# Changing a minibinder against a YdhG-like protein

The starting design is an 89-residue minibinder. Its second helix lies across the strands of the target, a YdhG-like domain-containing protein from Chloroflexota, with its first helix alongside. All structures here are computed, and every binding outcome is a prediction drawn from them.

Target: MAEPKTKPTDQPVAEFIDSFSDVQKRQEYWTIYRIMQEVSGAPGQMWGTSIVGFGKYAQTGSDGKTNDWPLIGFSPRKQALTLYLFVQDLPEASSLLANLGKHSVSKGCLYIKRFGDVDLPTLTDLIKVAYQNAVKNHLS

Starting binder: SEDEEERELRELLDDKRRDLRRLARRLPIVGIRLDEGGDPGAAAEARRLLRQIERVQVQIEMVEEMLEDFDEEEEEEEADDEAEEERRR

Here is the predicted structure of the unmutated complex.
């Protein structure tokens, strides 16, 4: 069988985050890293070249191959910070999103342009709910 | 190699898009059972199906992000074409 197509890499996350020249963005990326590490109890790992993931689960696809995926994570993108969360079908997430501040949601991902647009305690609670949901759905 | 990595990621993306289509085709079937009423198993199945769909959607977004570094050549080629067209004026 072919090897898994997704898995954590050995690249240090600090090398990736500290490569960004914008000081404010580096500070925001380290802030989200710390939040996700604290919530998950796991160190962040690189997935591909641009995704920082926390925790992991295995899934066998329809092709019979098993791949690993992070439970939660984020990726700095050119136009926004992408958060990989599982919150769209969760009732308790609805009120958190309403109180979060400026953001957008598309296809299960949350997008934030700058942390000044959002309430960080609310974002932290949203990440907690998303992580608990991910554990319940992928590890149970 | 980067070419092999790109090929593997594109294959995974295709697999996940097929998974999404397969899952989406099940929604009407579960919906019929919910409309008939009185079947708590149908509601649980609907919730499970929606979670599977969201999972696959997020996985697709992650693979697409991993592939964006390889797609920079297409964006640069389009920009070069626009610059060349401007010079022809």
């Amino acid at each position: 069988m072919a090897e898994p197509k997704t898995k954590p890499t050995d690249q240090p996350v600090a090398e990736f985050i500290d490569s960004f020249s914008d000081v404010q963005k580096r500070q925001e990326y380290w802030t989200i890293y710390r939040i996700m590490q604290e919530v998950s109890g796991a160190p962040g790992q690189m997935w591909g070249t641009s995704i920082v993931g926390f925790g992991k689960y295995a899934q066998t696809g329809s092709d019979g191959k098993t791949n690993d995926w992070p439970l939660i994570g984020f990726s700095p993108r050119k136009q926004a910070l992408t958060l990989y969360l599982f919150v769209q079908d969760l009732p308790e997430a609805s009120s958190l999103l309403a109180n979060l501040g400026k953001h957008s949601v598309s296809k299960g991902c949350l997008y934030i342009k700058r942390f000044g647009d959002v309430d960080l305690p609310t974002l932290t609670d949203l990440i907690k709910v998303a992580y608990q949901n991910a554990v319940k759905n992928h590890l149970s | 190699s980067e070419d092999e990595e790109e090929r593997e990621l594109r294959e995974l993306l295709d697999d996940k898009r097929r998974d999404l289509r397969r899952l989406a085709r099940r929604l009407p079937i579960v919906g019929i059972r919910l409309d008939e009423g009185g079947d708590p198993g149908a509601a649980a199945e609907a919730r499970r199906l929606l979670r599977q769909i969201e999972r696959v959607q997020v996985q697709i977004e992650m693979v697409e992000e991993m592939l964006e570094d390889f797609d920079e050549e297409e964006e640069e080629e389009e920009a070069d074409d626009e610059a060349e067209e401007e010079r022809r004026r």

Binder V58, M62 and M66 rest on a largely hydrophobic strip that includes target W47, I51, W69, Y84 and F86. Nearby, binder E65 and E68 pair with target R77.

Below, target residues are labeled as such, and all others belong to the binder. Each design is compared with the parent sequence, the best so far, and its changes carry forward only if it improves on that parent.

## L50N+E54V+R88W

E54 touches target F86 and hydrogen-bonds to the backbone of target V87 and Q88; L50 and R88 have no lasting contacts. The design is predicted to be better and becomes the parent sequence.

V54 stays against target F86, N50 grazes target D89, and loop residue W88 settles on a patch including target H103, Y111 and K113. Added hydrophobic contact may help, though no change is isolated.

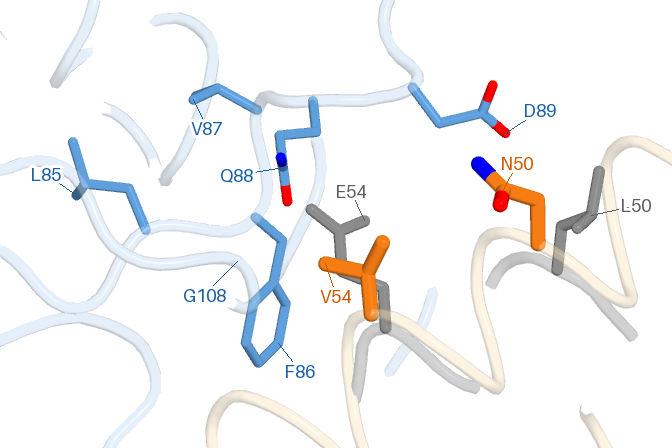
E54V and L50N near target F86, Q88 and D89, with old side chains gray, new ones orange and target residues blue. Each close-up shows one of several predicted models, with close polar atoms joined by dashes; only those that persist from model to model count as bonds in the text.

## N50R+E65D

N50 grazes target D89, while E65 hydrogen-bonds to target S50 and S75 and pairs with target R77. Modeled binding moves upward, and both changes are kept.

R50 finds no stable partner. The shorter D65 hydrogen-bonds to target Y84 and R77, and D69 now reaches target S50 and R77. This rearranged polar network plausibly explains the gain. W88, meanwhile, no longer holds its patch steadily.

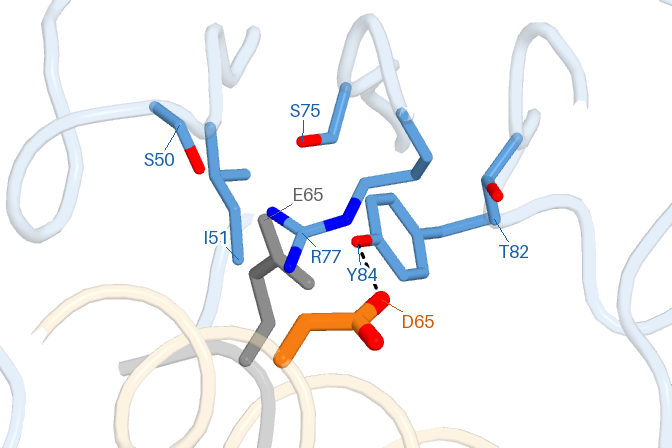
E65D near target S50, R77 and Y84.

## D15A+R55D

D15 sits near the like-charged target D63, and R55 rests on target Y57, F86 and H138. This form is predicted to grip about as tightly as its parent.

A15 removes the like-charge pairing, while D55 still touches target F86 and hydrogen-bonds to target H138. Position 55 seems to tolerate charge reversal.

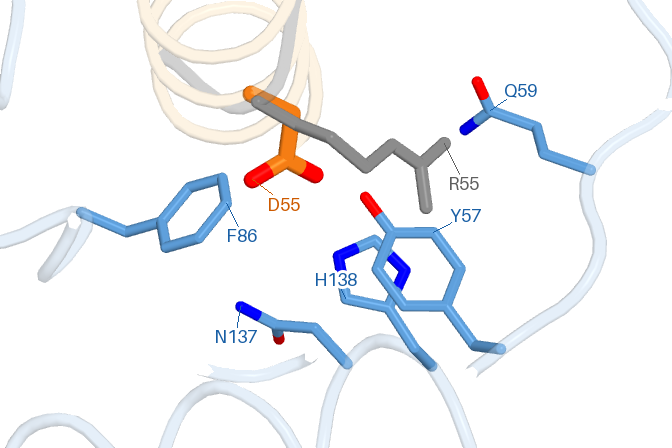
R55D near target Y57, F86 and H138.

## R55E+E76R+E86D+W88Y

R55 lies against target Y57, F86 and H138, and E76 brushes target K78; E86 and W88 lack steady partners. The prediction is roughly equivalent to the parent's.

E55 keeps target F86 and hydrogen-bonds to target H138, again suggesting tolerance. The new loop residues stay unengaged.

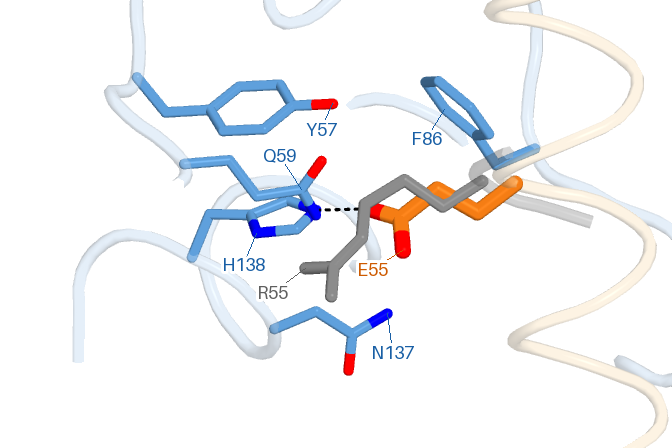
R55E near target F86 and H138.

## V54G+Q59R+E61Q

V54 contacts target F86 and Q88, and E61 contacts target C109. Binder Q59 hydrogen-bonds to target Y57 and Q59 and leans on target W69. Modeled binding moves neither up nor down.

G54 loses most contact, and K16 leaves target W69. However, R59 keeps the bond to target Y57, Q61 stays put and R51 reaches target F86, so gains may offset losses.

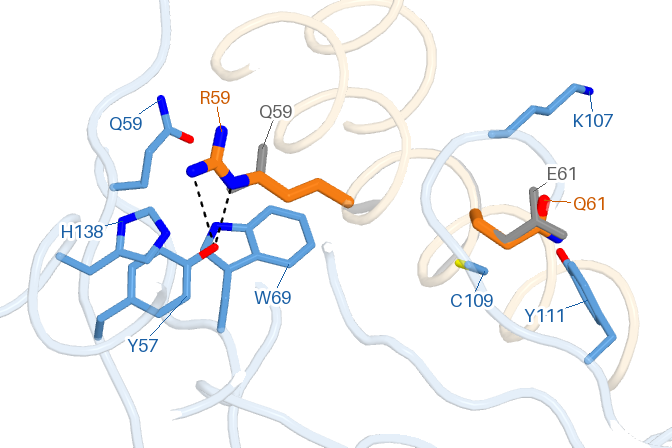
Q59R and E61Q near target Y57, W69 and C109.

## E61D+V63F

E61 touches target C109, and V63 touches target W69. This form is predicted to grip far less tightly.

The binder shifts, and D61 bonds to target S106 and the adjacent backbone. F63 remains on target W69, but L12 and K16 lose it, perhaps crowded out by the larger ring.

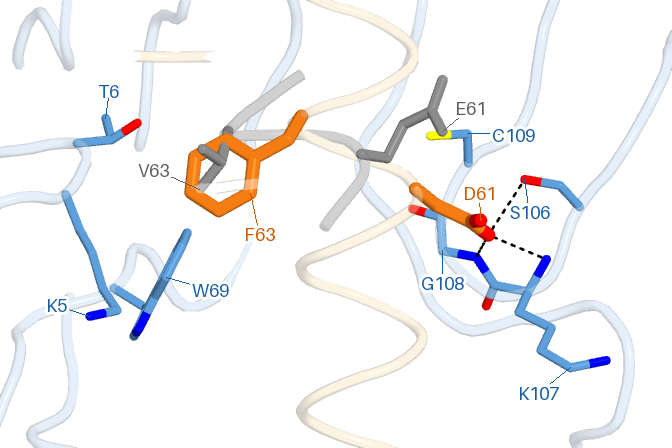
E61D and V63F near target W69, S106 and G108.

## V54T+Q59F

V54 rests on target F86 and Q88, while binder Q59 bonds to target Y57 and Q59. The pair is predicted to be far worse than the parent.

T54 trades its packing for a hydrogen bond to target D89. F59 touches target W69, but its ring cannot hydrogen-bond, and K16 loses that tryptophan. Either change could be costly.

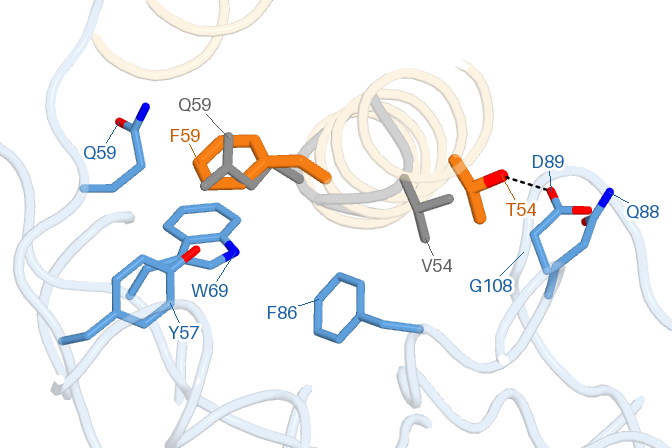
V54T and Q59F near target Y57, W69, F86 and D89.

## Q59F+D69S

Binder Q59 bonds to target Y57 and Q59; D69 bonds to target T49 and S50 and pairs with target R77. Modeled binding falls sharply.

The binder repositions, F59 again lacks hydrogen bonds, and the neutral S69 keeps only target T49. Losing polar anchors at both sites is a likely cause.

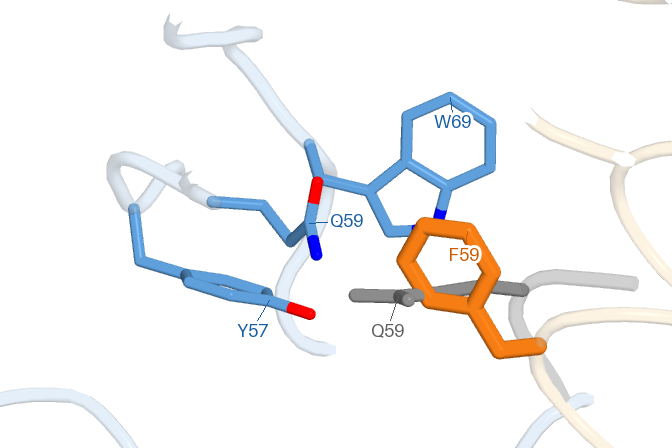
Q59F near target Y57, Q59 and W69.

## L12W+Q59W+A79D

L12 and binder Q59 both touch target W69, while A79 is unengaged. The predicted grip is much weaker.

Both new tryptophans contact target W69, K16 loses it, and D79 stays free. W59 still bonds to target Y57, so that bond alone is insufficient; crowding is a possible explanation.

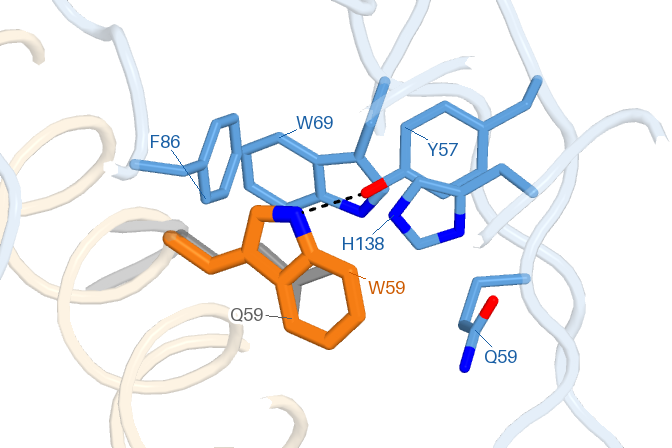
Q59W near target Y57, W69 and F86.

## Q59Y+D69A+E76R+E86P

Binder Q59 bonds to target Y57 and Q59, and D69 to target T49, S50 and R77. E76 brushes target K78, and E86 is free. The prediction is far worse than the parent's.

Y59 touches target W69 without bonding to target Y57, and A69 scarcely reaches its former partners. The loop changes add nothing evident, making lost polar contacts the likelier cause.

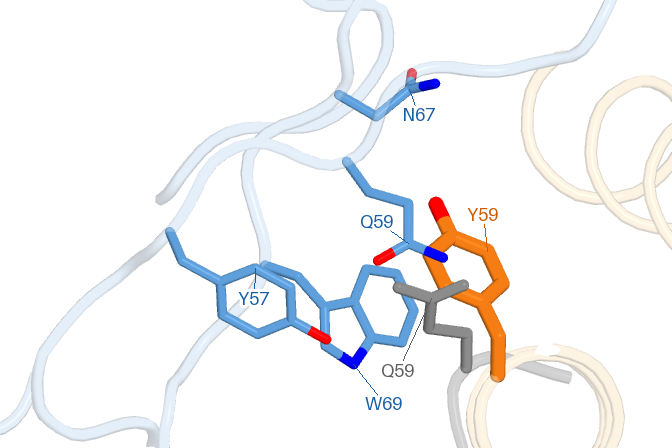
Q59Y near target Y57, Q59 and W69.

## K16P+Q59E+D69N

K16 and binder Q59 both bond to target Q59 and touch target W69; D69 pairs with target R77. Modeled binding drops steeply.

E59 preserves the glutamine's contacts, but P16 disengages and N69 keeps only target T49. Proline may disturb the first helix, and asparagine cannot form the salt bridge.

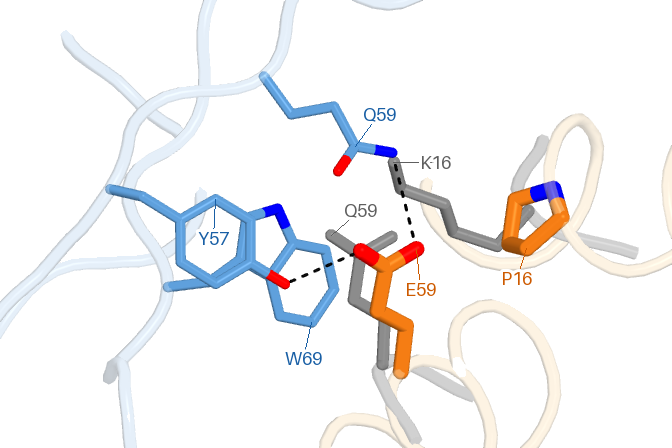
Q59E and K16P near target Y57, Q59 and W69.

## V58W+E86S

V58 nestles among target Y84, F86, G108 and C109, while E86 is free. This form is predicted to grip less tightly.

W58 reaches target P70 but loses target C109, and S86 stays unengaged. The site probably fits a compact side chain better.

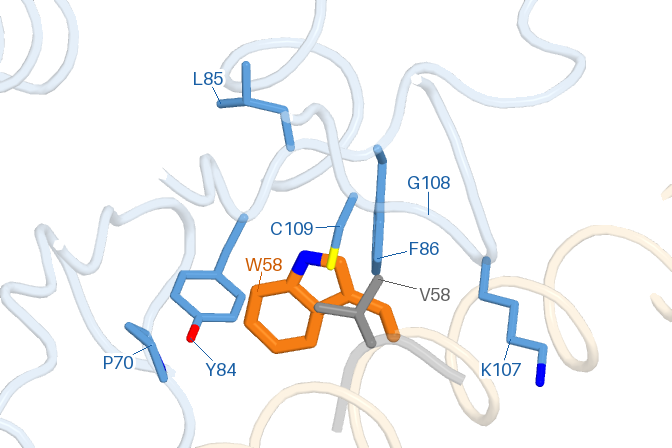
V58W near target P70, Y84, F86 and C109.

## E8G+E61D+M62S+W88E

M62 fills the space among target I51, W69, P70 and Y84, and E61 touches target C109. E8 and W88 lack steady contacts, as positioned in the parent. The design is predicted to be far worse.

The binder shifts, S62 retains only target Y84, and D61 again turns to target S106; G8 and E88 are free. Emptying a hydrophobic site probably hurts, although D61 may contribute.

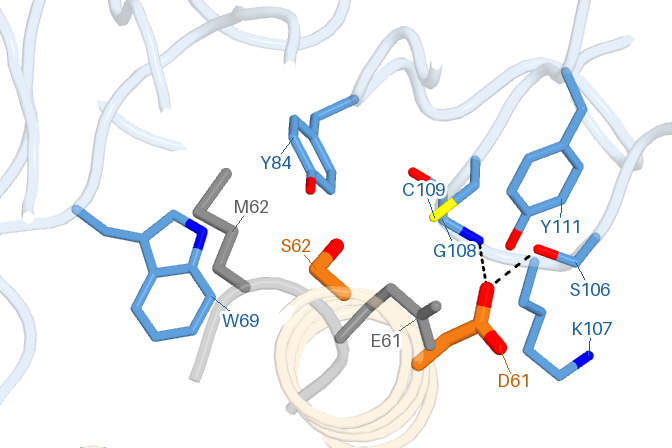
E61D and M62S near target W69, Y84 and S106.

## K16W+R51M+V58Y+A79D

K16 contacts target Q59 and W69, and V58 sits by target Y84 and F86. R51 skims target F86 and N137, and A79 is free. Modeled binding moves far downward.

Y58 adds a backbone hydrogen bond to target Y84, and M51 gains packing. W16 touches target W69, but L12 loses it and binder Q59 loses target Y57. Extra bulk may disrupt the neighbors.

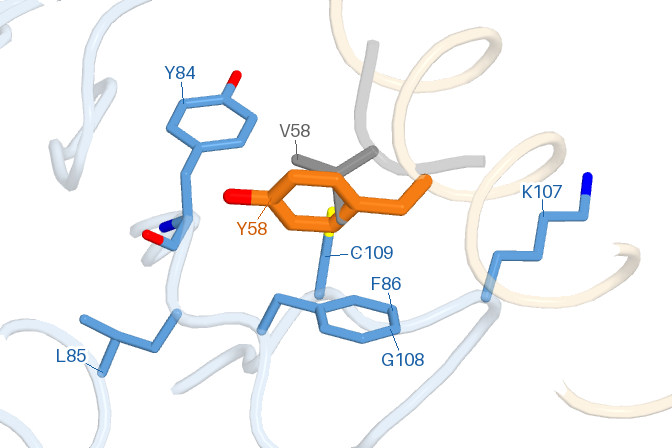
V58Y near target Y84, F86 and G108.

## R22E+D80Y

R22 only grazes target S62, and D80 has no stable partner. The predicted grip is essentially unchanged.

E22 and Y80 remain just as peripheral, which probably explains the indifference.

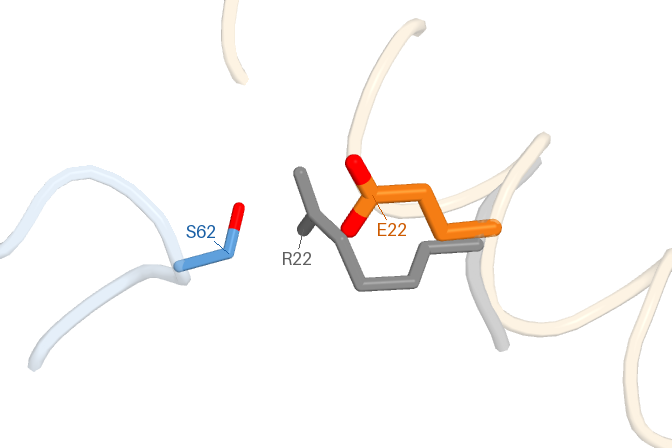
R22E near target S62.

## V58S+M62Q+W88D

V58 and M62 cover the hydrophobic strip around target W69, Y84 and F86, while W88 lacks steady contact. The prediction is far worse than the parent's.

The binder moves, S58 nearly disengages and D88 is free. Q62 hydrogen-bonds to target W69 and G108, but these bonds apparently cannot replace nonpolar packing.

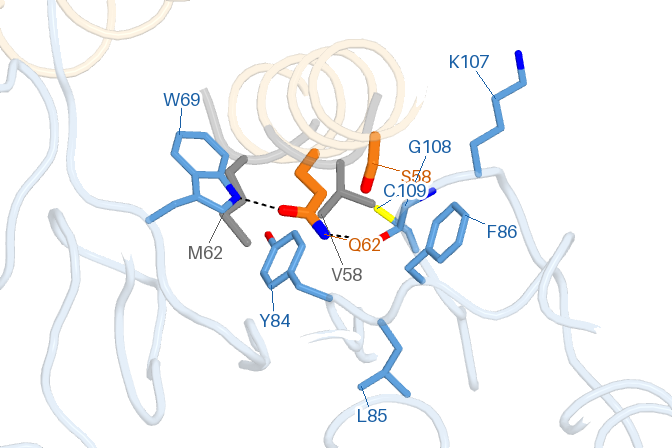
M62Q and V58S near target W69, Y84 and F86.

## K16L+Q59Y+E61Q+E84P

K16 and binder Q59 contact target Q59 and W69, with the glutamine also bonding to target Y57. E61 touches target C109, and E84 is free. Modeled binding moves upward, making this the parent sequence.

L16 holds target W69, while Y59 bonds to target Y57 and touches target W69 and F86. Q61 stays on target C109, and P84 reaches target Y111. Unlike the earlier Y59 design, this one retains D69 and has leucine at 16, so context probably matters.

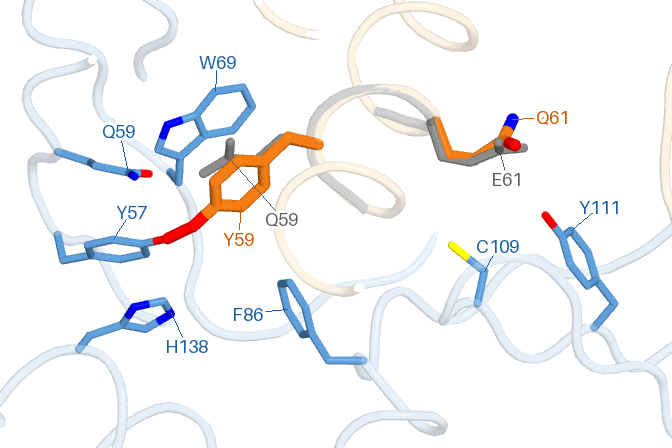
Q59Y and E61Q near target Y57, W69, F86 and C109.

## E68H+E82K

E68 forms a salt bridge with target R77, and E82 brushes target Q79. This form is predicted to grip about equally well.

H68 gives up the bridge, and K82 remains marginal. D65 and D69 may already satisfy the arginine.

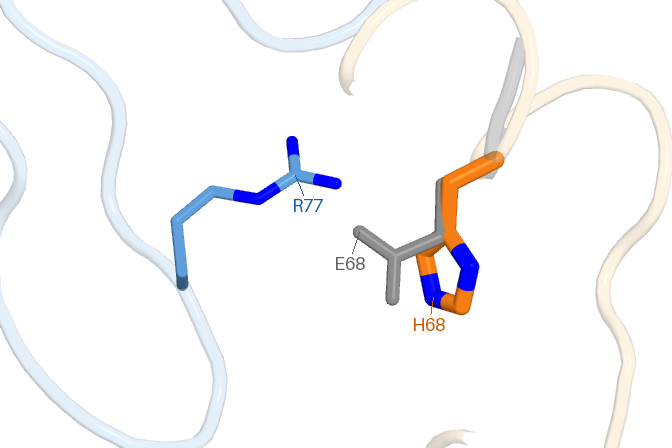
E68H near target R77.

## Y59Q+E85D+R89Q

Y59 contacts target Y57, W69 and F86, R89 contacts target H103, and E85 is free. The prediction is about level with the parent's.

Binder Q59 loses target F86 but still bonds to target Y57, Q89 keeps the backbone bond to target H103, and D85 stays free. Tyrosine alone therefore seems unlikely to explain the previous gain.

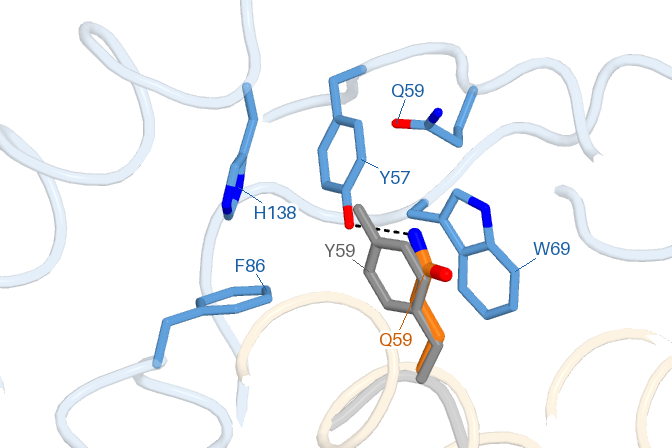
Y59Q near target Y57, W69 and F86.

## What this target wants from a binder

The best design carries K16L+L50R+E54V+Q59Y+E61Q+E65D+E84P+R88W. It is predicted to bind far better than the start, with a confidently modeled interface.

Final binder: SEDEEERELRELLDDLRRDLRRLARRLPIVGIRLDEGGDPGAAAEARRLRRQIVRVQVYIQMVEDMLEDFDEEEEEEEADDEAPEERWR

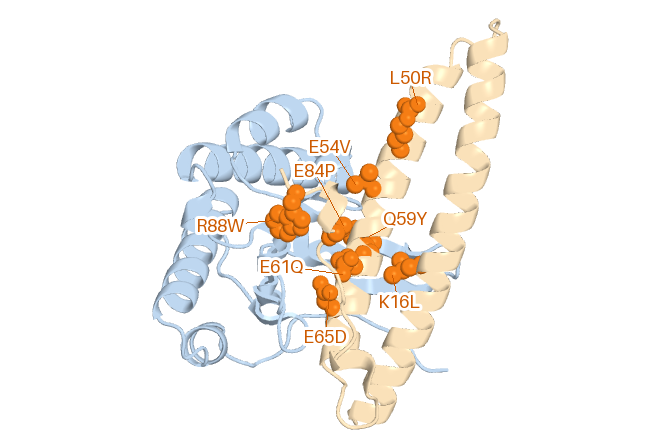
The final complex, with the target pale blue, the binder pale orange and changed side chains as orange spheres.

The predictions favor a fitted hydrophobic center: compact valine at 58 and methionine at 62, with L12, L16 and V63 around target W69 and V54 against target F86. At 59, they favor glutamine or, in suitable surroundings, tyrosine, each able to hydrogen-bond to target Y57. They also favor aspartates at 65 and 69 beside target R77. Loop contacts from P84 and W88 may help, while positions 22, 55 and 68 appear permissive.

The predictions disfavor designs with aromatics at 58, polar residues at 58 or 62, a neutral residue at 69, aspartate at 61, phenylalanine at 59 or 63, proline at 16, or added tryptophans crowding target W69. Because every design combines changes, these individual preferences remain inferences.